# Nanobody mutants against a phage gp6-like head-tail connector protein

The target is a phage gp6-like head-tail connector protein from Bacillota.

Target sequence: MALPEGLLDDVKNYVDMTWEDPESEKKLSGIIARGMAYINRIAGSEQDFTEEAKPRELLFDYVRYVRAGALDEYVKNYLPELLALQIDRKVERYADQQTPAE

Starting nanobody, numbered sequentially along the chain: EVQLVESGGGTVQPGGSLRLSCEVSGTIYEGYLIGWDRQAPGKQRELVATIATSGYTAYADSVKGRFAISRDKDKNTVYLEMNNLKPEDTAVYYCDVFSLLSVDPDADDSWGQGTQVTVSS

Predicted complex (target, then binder):
């Protein structure tokens, strides 16, 4: 699965990978791809990980936790956000047209 | 692999209450969510409530304050208590299982055959 343009570089900056190493970048790309699939499955649809929104935030932290061998801690720490993504995914499609008044 | 059997649906008047039950057979692992989806005719299926094995719950805005999800570990059963029912709650309700620890795109979400809830005056 090809990553969206610029996403690999953005994640490299997020995890402080400042060196160029093809093997490390291939491994990171694999983790990013798994993270995208994970979040899309939770949300029930493909998300735009290039937009500064919750799915991108969850992806970047997924990558950081998986690199640290701590996926179980990720699920525990982000459980409320993951559940919110799963519950609210349909509402986001219509949010710009049906924003409640303050 | 789990098997799910829903029960408790029926017809009630607006303002009424129902309790749905989902009997879960098989192993429930850490990271599993057990929840309730619903699908009304001509509408997309939506998740209305879910409970993690840790006890955390989440609800769709349309049912917050009216629905309560709970789990009886001893009976391996998940309940959805539905109160103050409205005509828009009319749908087939499905119990499902979702694993937060699976990244396999071919991972199979499990759900039952559904139970009809009808709210009409």

Every structure and binding effect described here is computed, not measured.

## CDR3 beside the target's Arg41

Is p.Ser99Thr good or bad for binding?

Prediction: Very bad. The binder's Ser99 makes a backbone hydrogen bond to the target's Arg41, but the mutant has no reliable pose. Threonine's branching may disturb the loop's shape. The starting design remains the current lead.

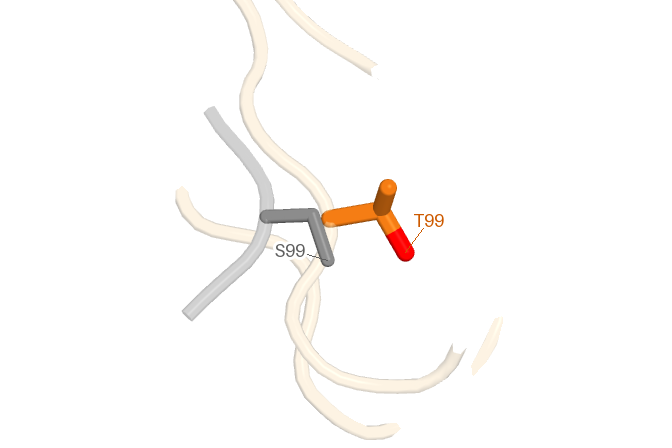
p.Ser99Thr overlaid on the earlier pose, with the old side chain gray, the new orange, and no target residue (blue in other close-ups) near enough to draw. Dashes in these pictures mark polar contacts in a single prediction; only those that persist from model to model count as bonds in the text.

Would p.Leu100Trp be worth keeping for binding?

Prediction: No, binding declines sharply. The binder's Leu100 rests against the target's Ile42 and Val75 and makes a backbone hydrogen bond to Tyr38. Tryptophan yields no dependable pose, perhaps because it overfills this hydrophobic site.

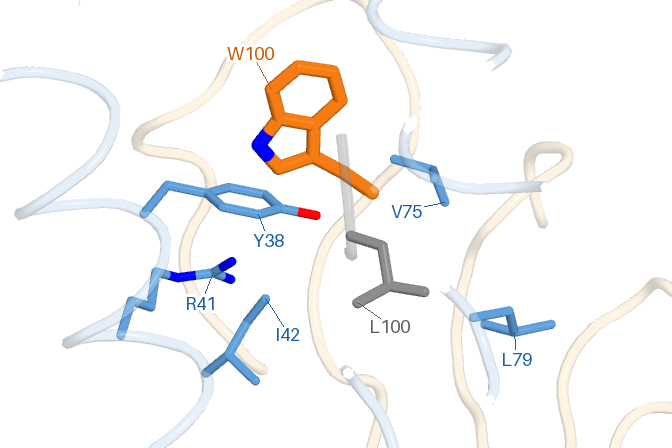
p.Leu100Trp overlaid on the earlier pose near target Tyr38, Arg41, Ile42, Val75 and Leu79.

## CDR2 and its neighbours

Can p.Tyr56Leu, p.Val103Asp and p.Asp108Glu together be regarded as beneficial for engaging the target?

Prediction: Yes, and this mutant becomes the current lead. In CDR2, Tyr56 touches the target's Leu79, whereas leucine also reaches Pro80 and Leu83, a plausible match of nonpolar surfaces. In CDR3, Val103 only brushes the target, and neither Asp103 nor either residue at 108 holds a lasting contact. No single replacement can be credited.

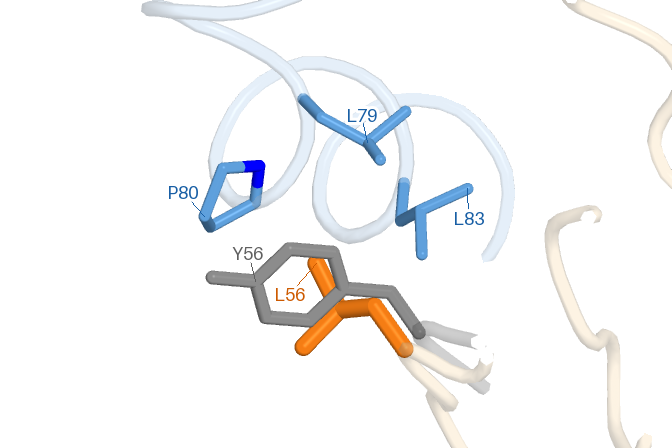
p.Tyr56Leu beside target Leu79, Pro80 and Leu83.

Is pairing p.Leu33Ile with p.Thr50Val good or bad for binding?

Prediction: Very bad. In the current lead, Leu33 of CDR1 meets the target's Leu83, and Thr50 of CDR2 meets Ile87. Both replacements are chemically modest, yet the mutant cannot be placed with confidence, and either could be responsible.

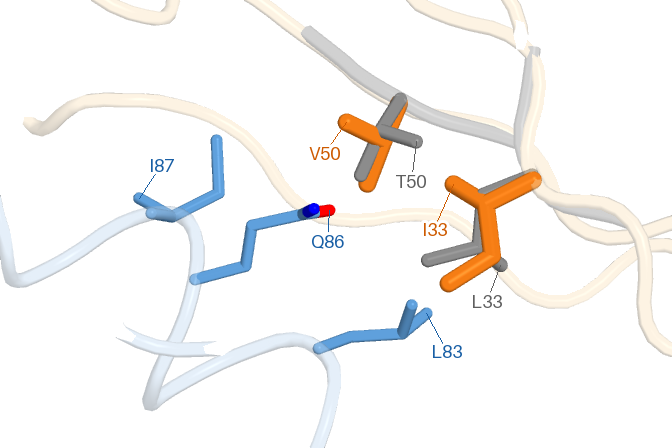
p.Leu33Ile and p.Thr50Val overlaid on the earlier pose near target Leu83, Gln86 and Ile87.

## CDR3 along the target's Arg34, Arg41 and Val75

If p.Ser102Asn were adopted, would it be worth keeping?

Prediction: Yes, binding improves, and it joins the current lead. Asparagine preserves serine's backbone hydrogen bond to the target's Arg41. Next door, the binder's Asp103 gains a salt bridge with the target's Arg34 and contacts with Tyr38 and Leu71, suggesting that the loop now presents its negative charge better.

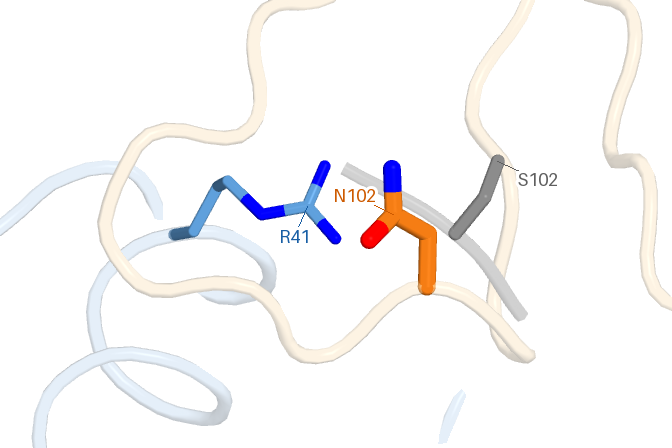
p.Ser102Asn beside target Arg41.

Does p.Ala107Ser benefit engagement of the target?

Prediction: No, it is detrimental. The binder's Ala107 lies against the target's Arg41, which serine only grazes. A methyl group may suit arginine's hydrocarbon stretch better than a hydroxyl does. A new contact between framework Gln39 and the target's Tyr94 evidently does not compensate.

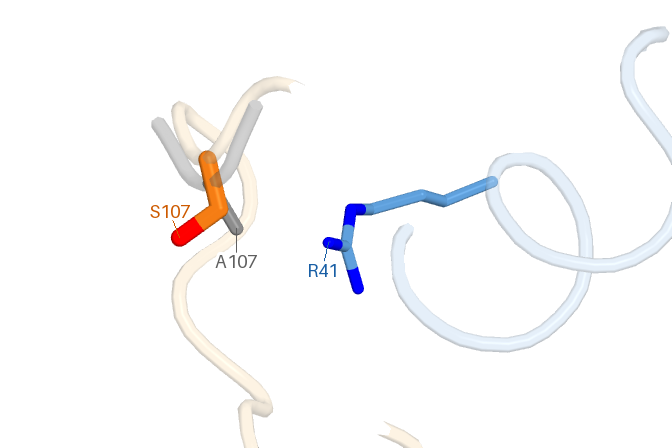
p.Ala107Ser near target Arg41, with the old binder overlaid on the new pose.

Are p.Ser99Gln and p.Pro105Phe together good or bad for binding?

Prediction: Very bad. The current lead's Ser99 bonds through its backbone to the target's Arg41, and Pro105 leans on Arg34. The mutant finds no credible pose. Added bulk or the loss of proline's rigidity could unsettle CDR3, though the two replacements cannot be separated.

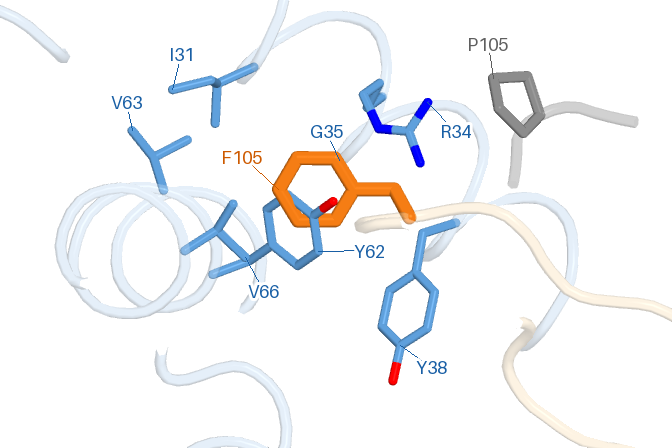
p.Pro105Phe overlaid on the earlier pose near target Arg34, Tyr38, Tyr62 and Val66.

Would p.Ser99Asp be worth adopting for binding?

Prediction: Yes, binding improves, giving a new current lead. The contacts do not explain why: serine's backbone hydrogen bond to the target's Arg41 gives way to a faint touch. A negative charge near that arginine might help, but no salt bridge appears.

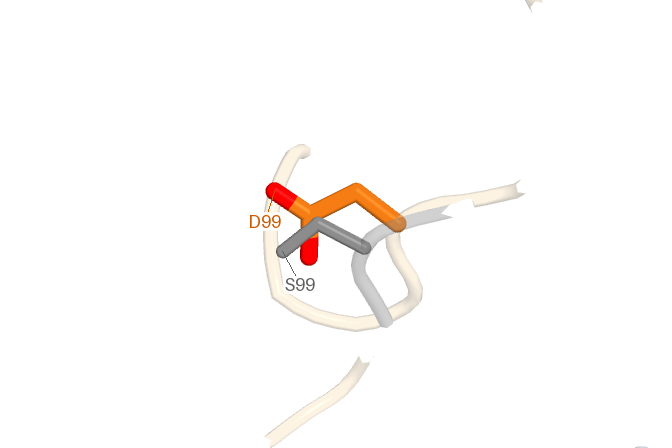
p.Ser99Asp, with no target residue close enough to draw.

Can p.Leu101Phe, p.Asn102Ser and p.Asp103Glu jointly be considered beneficial?

Prediction: No, they are detrimental to binding. The binder's Phe101 keeps the target's Asp72 and Val75 but loses Leu71, while Ser102 retains the backbone bond to Arg41. Glu103 keeps the Arg34 salt bridge and Leu71 contact, but gives up aspartate's hydrogen bonds to Arg34 and Tyr62 and its packing against Tyr38 and Tyr62. Other contacts come and go. Glutamate may be too long here, though it is not tested alone.

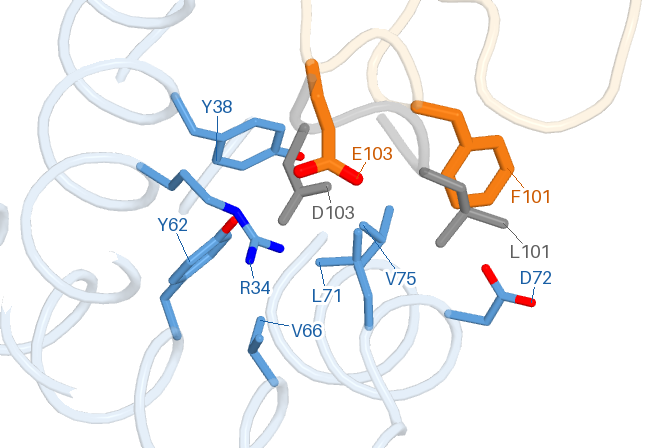
p.Asp103Glu and p.Leu101Phe among target Arg34, Tyr38, Tyr62, Leu71, Asp72 and Val75.

Good or bad for binding: p.Leu101Met?

Prediction: Neither. The binder's Leu101 touches the target's Leu71, Asp72 and Val75, and flexible methionine retains the last two. The Leu71 contact therefore seems dispensable. The current lead keeps leucine.

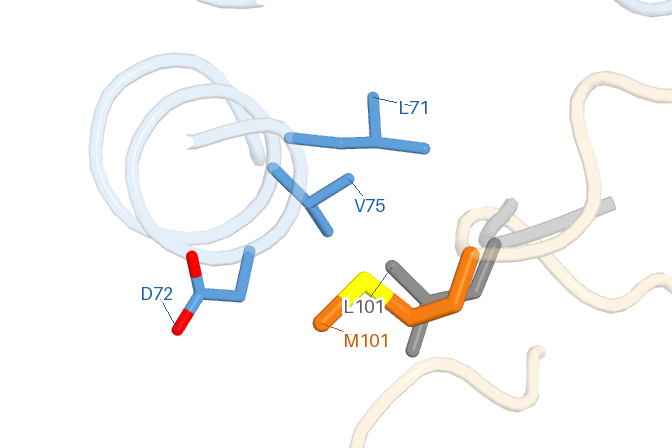
p.Leu101Met beside target Leu71, Asp72 and Val75.

## The target's hydrophobic stretch from Leu71 to Ile87

Would p.Leu33Thr be worth keeping?

Prediction: Not especially; binding barely changes. Threonine maintains this CDR1 position's contact with the target's Leu83 and adds a hydrogen bond to Gln86. That bond may merely offset a smaller nonpolar surface. Leucine stays.

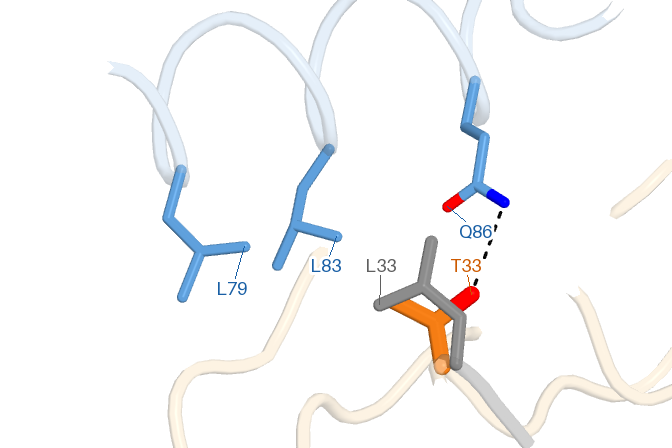
p.Leu33Thr near target Leu79, Leu83 and Gln86.

Is combining p.Phe98Lys, p.Leu100Ile and p.Asn102Asp beneficial for engaging the target?

Prediction: No, it is strongly detrimental. The binder's Lys98 keeps the target's Ile42 but loses Arg41, Ile100 trades Leu82 for Leu79, and Asp102 retains the backbone bond to Arg41. The pose shifts, rearranging other contacts. Repulsion between lysine and Arg41 is one possible cause among several.

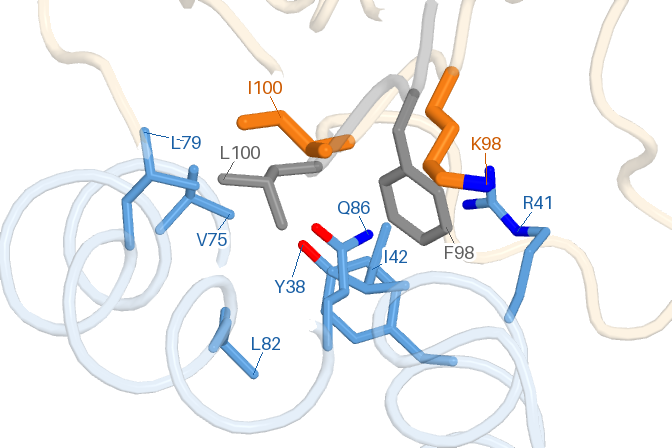
p.Leu100Ile and p.Phe98Lys near target Tyr38, Arg41, Ile42, Val75, Leu79 and Leu82.

Is the set of p.Leu33Met, p.Tyr59Phe and p.Phe98Trp good or bad for binding?

Prediction: Very bad. The binder's Met33 still meets the target's Leu83, position 59 in CDR2 loses its light touch on Ile87, and Trp98 keeps Arg41 but exchanges Ile42 for Gln86. The nanobody shifts, and its Ala52 leaves the target's Leu79. Tryptophan's bulk could contribute, but the blame cannot be assigned.

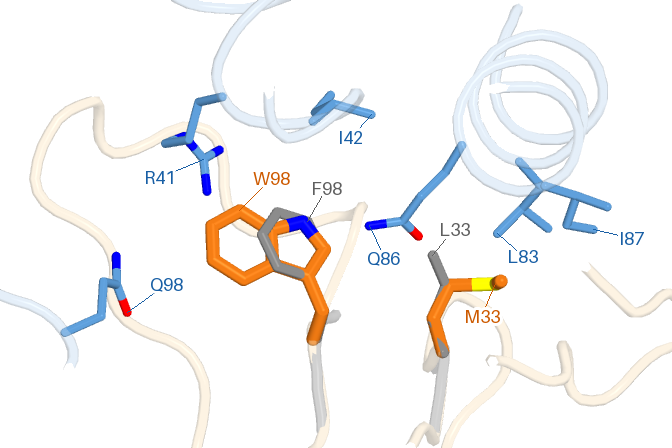
p.Phe98Trp and p.Leu33Met near target Arg41, Ile42, Leu83 and Gln86, with the old binder overlaid on the new pose.

If p.Leu33Pro, p.Thr50Ile and p.Phe98His were adopted, would they be worth keeping?

Prediction: No, binding declines steeply, with no trustworthy pose. In the current lead, Leu33 contacts the target's Leu83, Thr50 skims Leu83 and Gln86, and Phe98 covers Arg41 and Ile42. Proline might distort the backbone, isoleucine might crowd it, or histidine might be too polar.

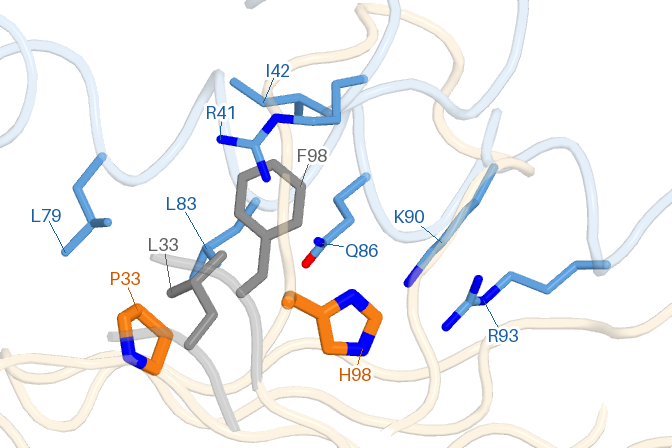
p.Leu33Pro and p.Phe98His overlaid on the earlier pose near target Arg41, Ile42, Leu83 and Gln86.

Can p.Leu101Ile be regarded as beneficial?

Prediction: No, it is highly detrimental to binding. Of leucine's three target partners, Leu71, Asp72 and Val75, only Val75 remains, and faintly. The pose moves, separating the binder's Asp103 from the target's Tyr62 and Leu71, and Pro105 from Arg34. Since methionine is tolerated, branching next to the backbone is a likely problem.

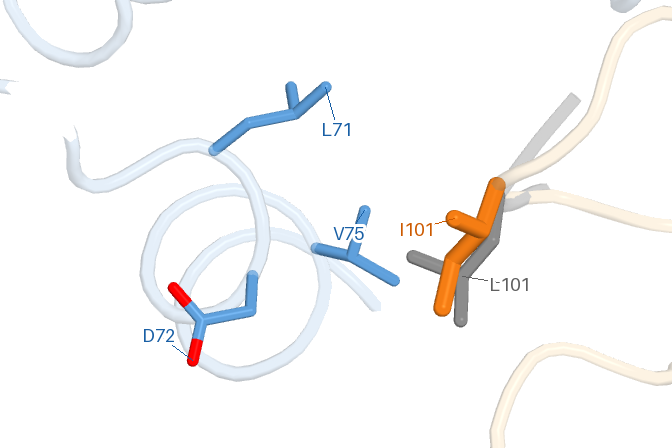
p.Leu101Ile near target Leu71, Asp72 and Val75.

Are p.Thr57Trp, p.Ala58Pro and p.Tyr59Asp together good or bad for binding?

Prediction: Very bad. The nanobody adopts a different pose, and CDR2 position 58 loses its contact with the target's Ile87. Positions 57 and 59 remain marginal, moving from the target's Leu83 to Leu79 and from Ile87 to Leu83, respectively. Proline may disrupt this strand, though its effect is not isolated.

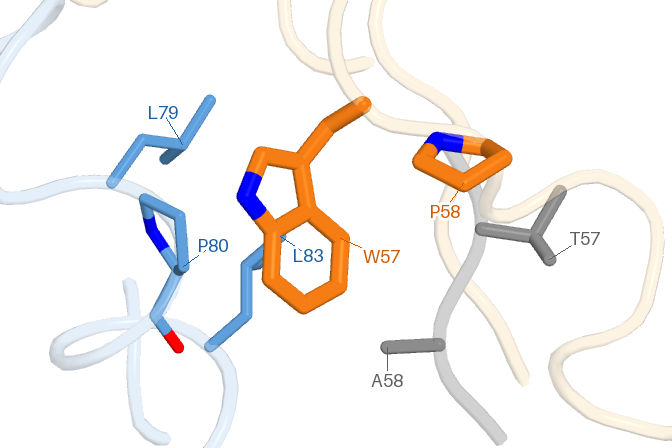
p.Thr57Trp and p.Ala58Pro near target Leu79, Pro80 and Leu83, with the old binder overlaid on the new pose.

## CDR3 around the target's Ile42 and Val75

Would p.Asp96Gln with p.Phe98Leu be worth keeping for binding?

Prediction: Yes, binding improves, and both enter the current lead. The binder's Gln96 gives up a salt bridge with the target's Arg93 and just reaches Gln86, while Leu98 preserves the Arg41 and Ile42 contacts. The binder's Leu33 now meets the target's Gln86, and Thr50 rests on Leu83 and hydrogen-bonds to Gln86. The pair may allow closer seating, but neither earns credit alone.

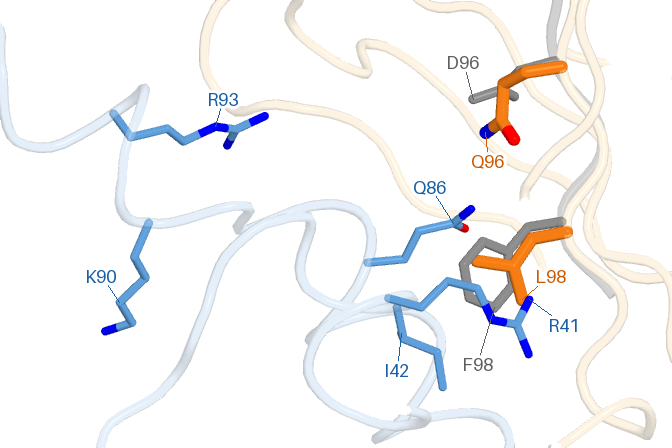
p.Phe98Leu and p.Asp96Gln near target Arg41, Ile42, Gln86 and Arg93.

Does p.Leu100Phe benefit engagement of the target?

Prediction: No, it is severely detrimental. Phenylalanine keeps leucine's target partners, Tyr38, Ile42, Val75 and Leu82, and adds Leu79 and Leu83. However, the binder's Leu33 and Thr50 lose the contacts they have just gained. The ring may prop the surfaces apart, consistent with the result for tryptophan.

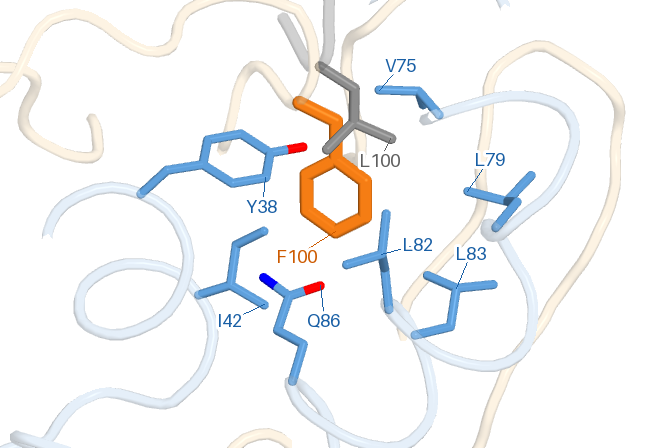
p.Leu100Phe among target Tyr38, Ile42, Val75, Leu79, Leu82 and Leu83.

Good or bad for binding: p.Leu101Arg?

Prediction: Neither. Like methionine, arginine keeps the target's Asp72 and Val75 while losing Leu71. Its flexible stem probably stands in for leucine, and no salt bridge to Asp72 appears. The current lead is unchanged.

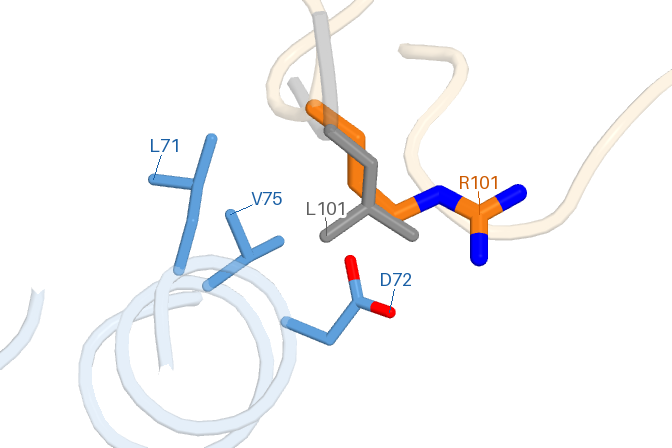
p.Leu101Arg beside target Leu71, Asp72 and Val75.

## What this target wants

The best design carries p.Tyr56Leu, p.Asp96Gln, p.Phe98Leu, p.Ser99Asp, p.Ser102Asn, p.Val103Asp and p.Asp108Glu. It has a confidently modelled interface and is predicted to bind far better than the starting nanobody.

Final sequence: EVQLVESGGGTVQPGGSLRLSCEVSGTIYEGYLIGWDRQAPGKQRELVATIATSGLTAYADSVKGRFAISRDKDKNTVYLEMNNLKPEDTAVYYCQVLDLLNDDPDAEDSWGQGTQVTVSS

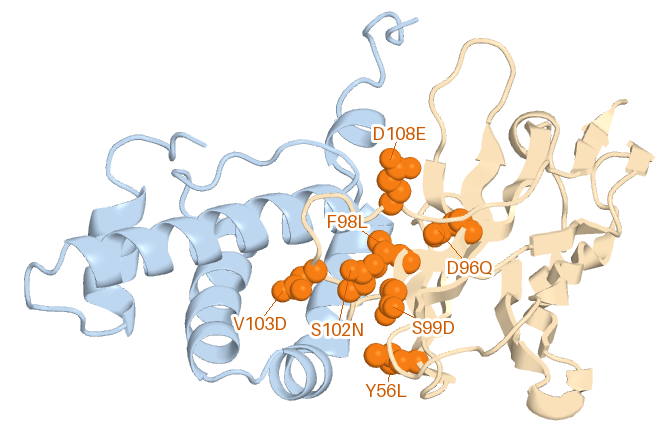
The final complex, with the target pale blue, the binder pale orange and the changed side chains as orange spheres.

The predictions favor moderately sized nonpolar side chains against the target's helices: binder Leu98 and Leu100 around Ile42, Leu101 on Val75, and Leu56 on Leu79, Pro80 and Leu83. Binder Leu33, Leu47, Thr50 and Ala58 cover the target's Leu83, Gln86 and Ile87. Position 33 also accepts threonine, and 101 accepts methionine or arginine.

Around the target's arginines, they favor acidic and compact residues: binder Asp103 pairing with Arg34, Asp109 with Arg41 and Arg89, and Asp99, Asn102, Pro105 and Ala107 in the intervening loop.

They disfavor large aromatic rings at binder position 100, threonine at 99, isoleucine at 101 and serine at 107. An extra local contact appears to be worth little if it unseats the rest of the nanobody.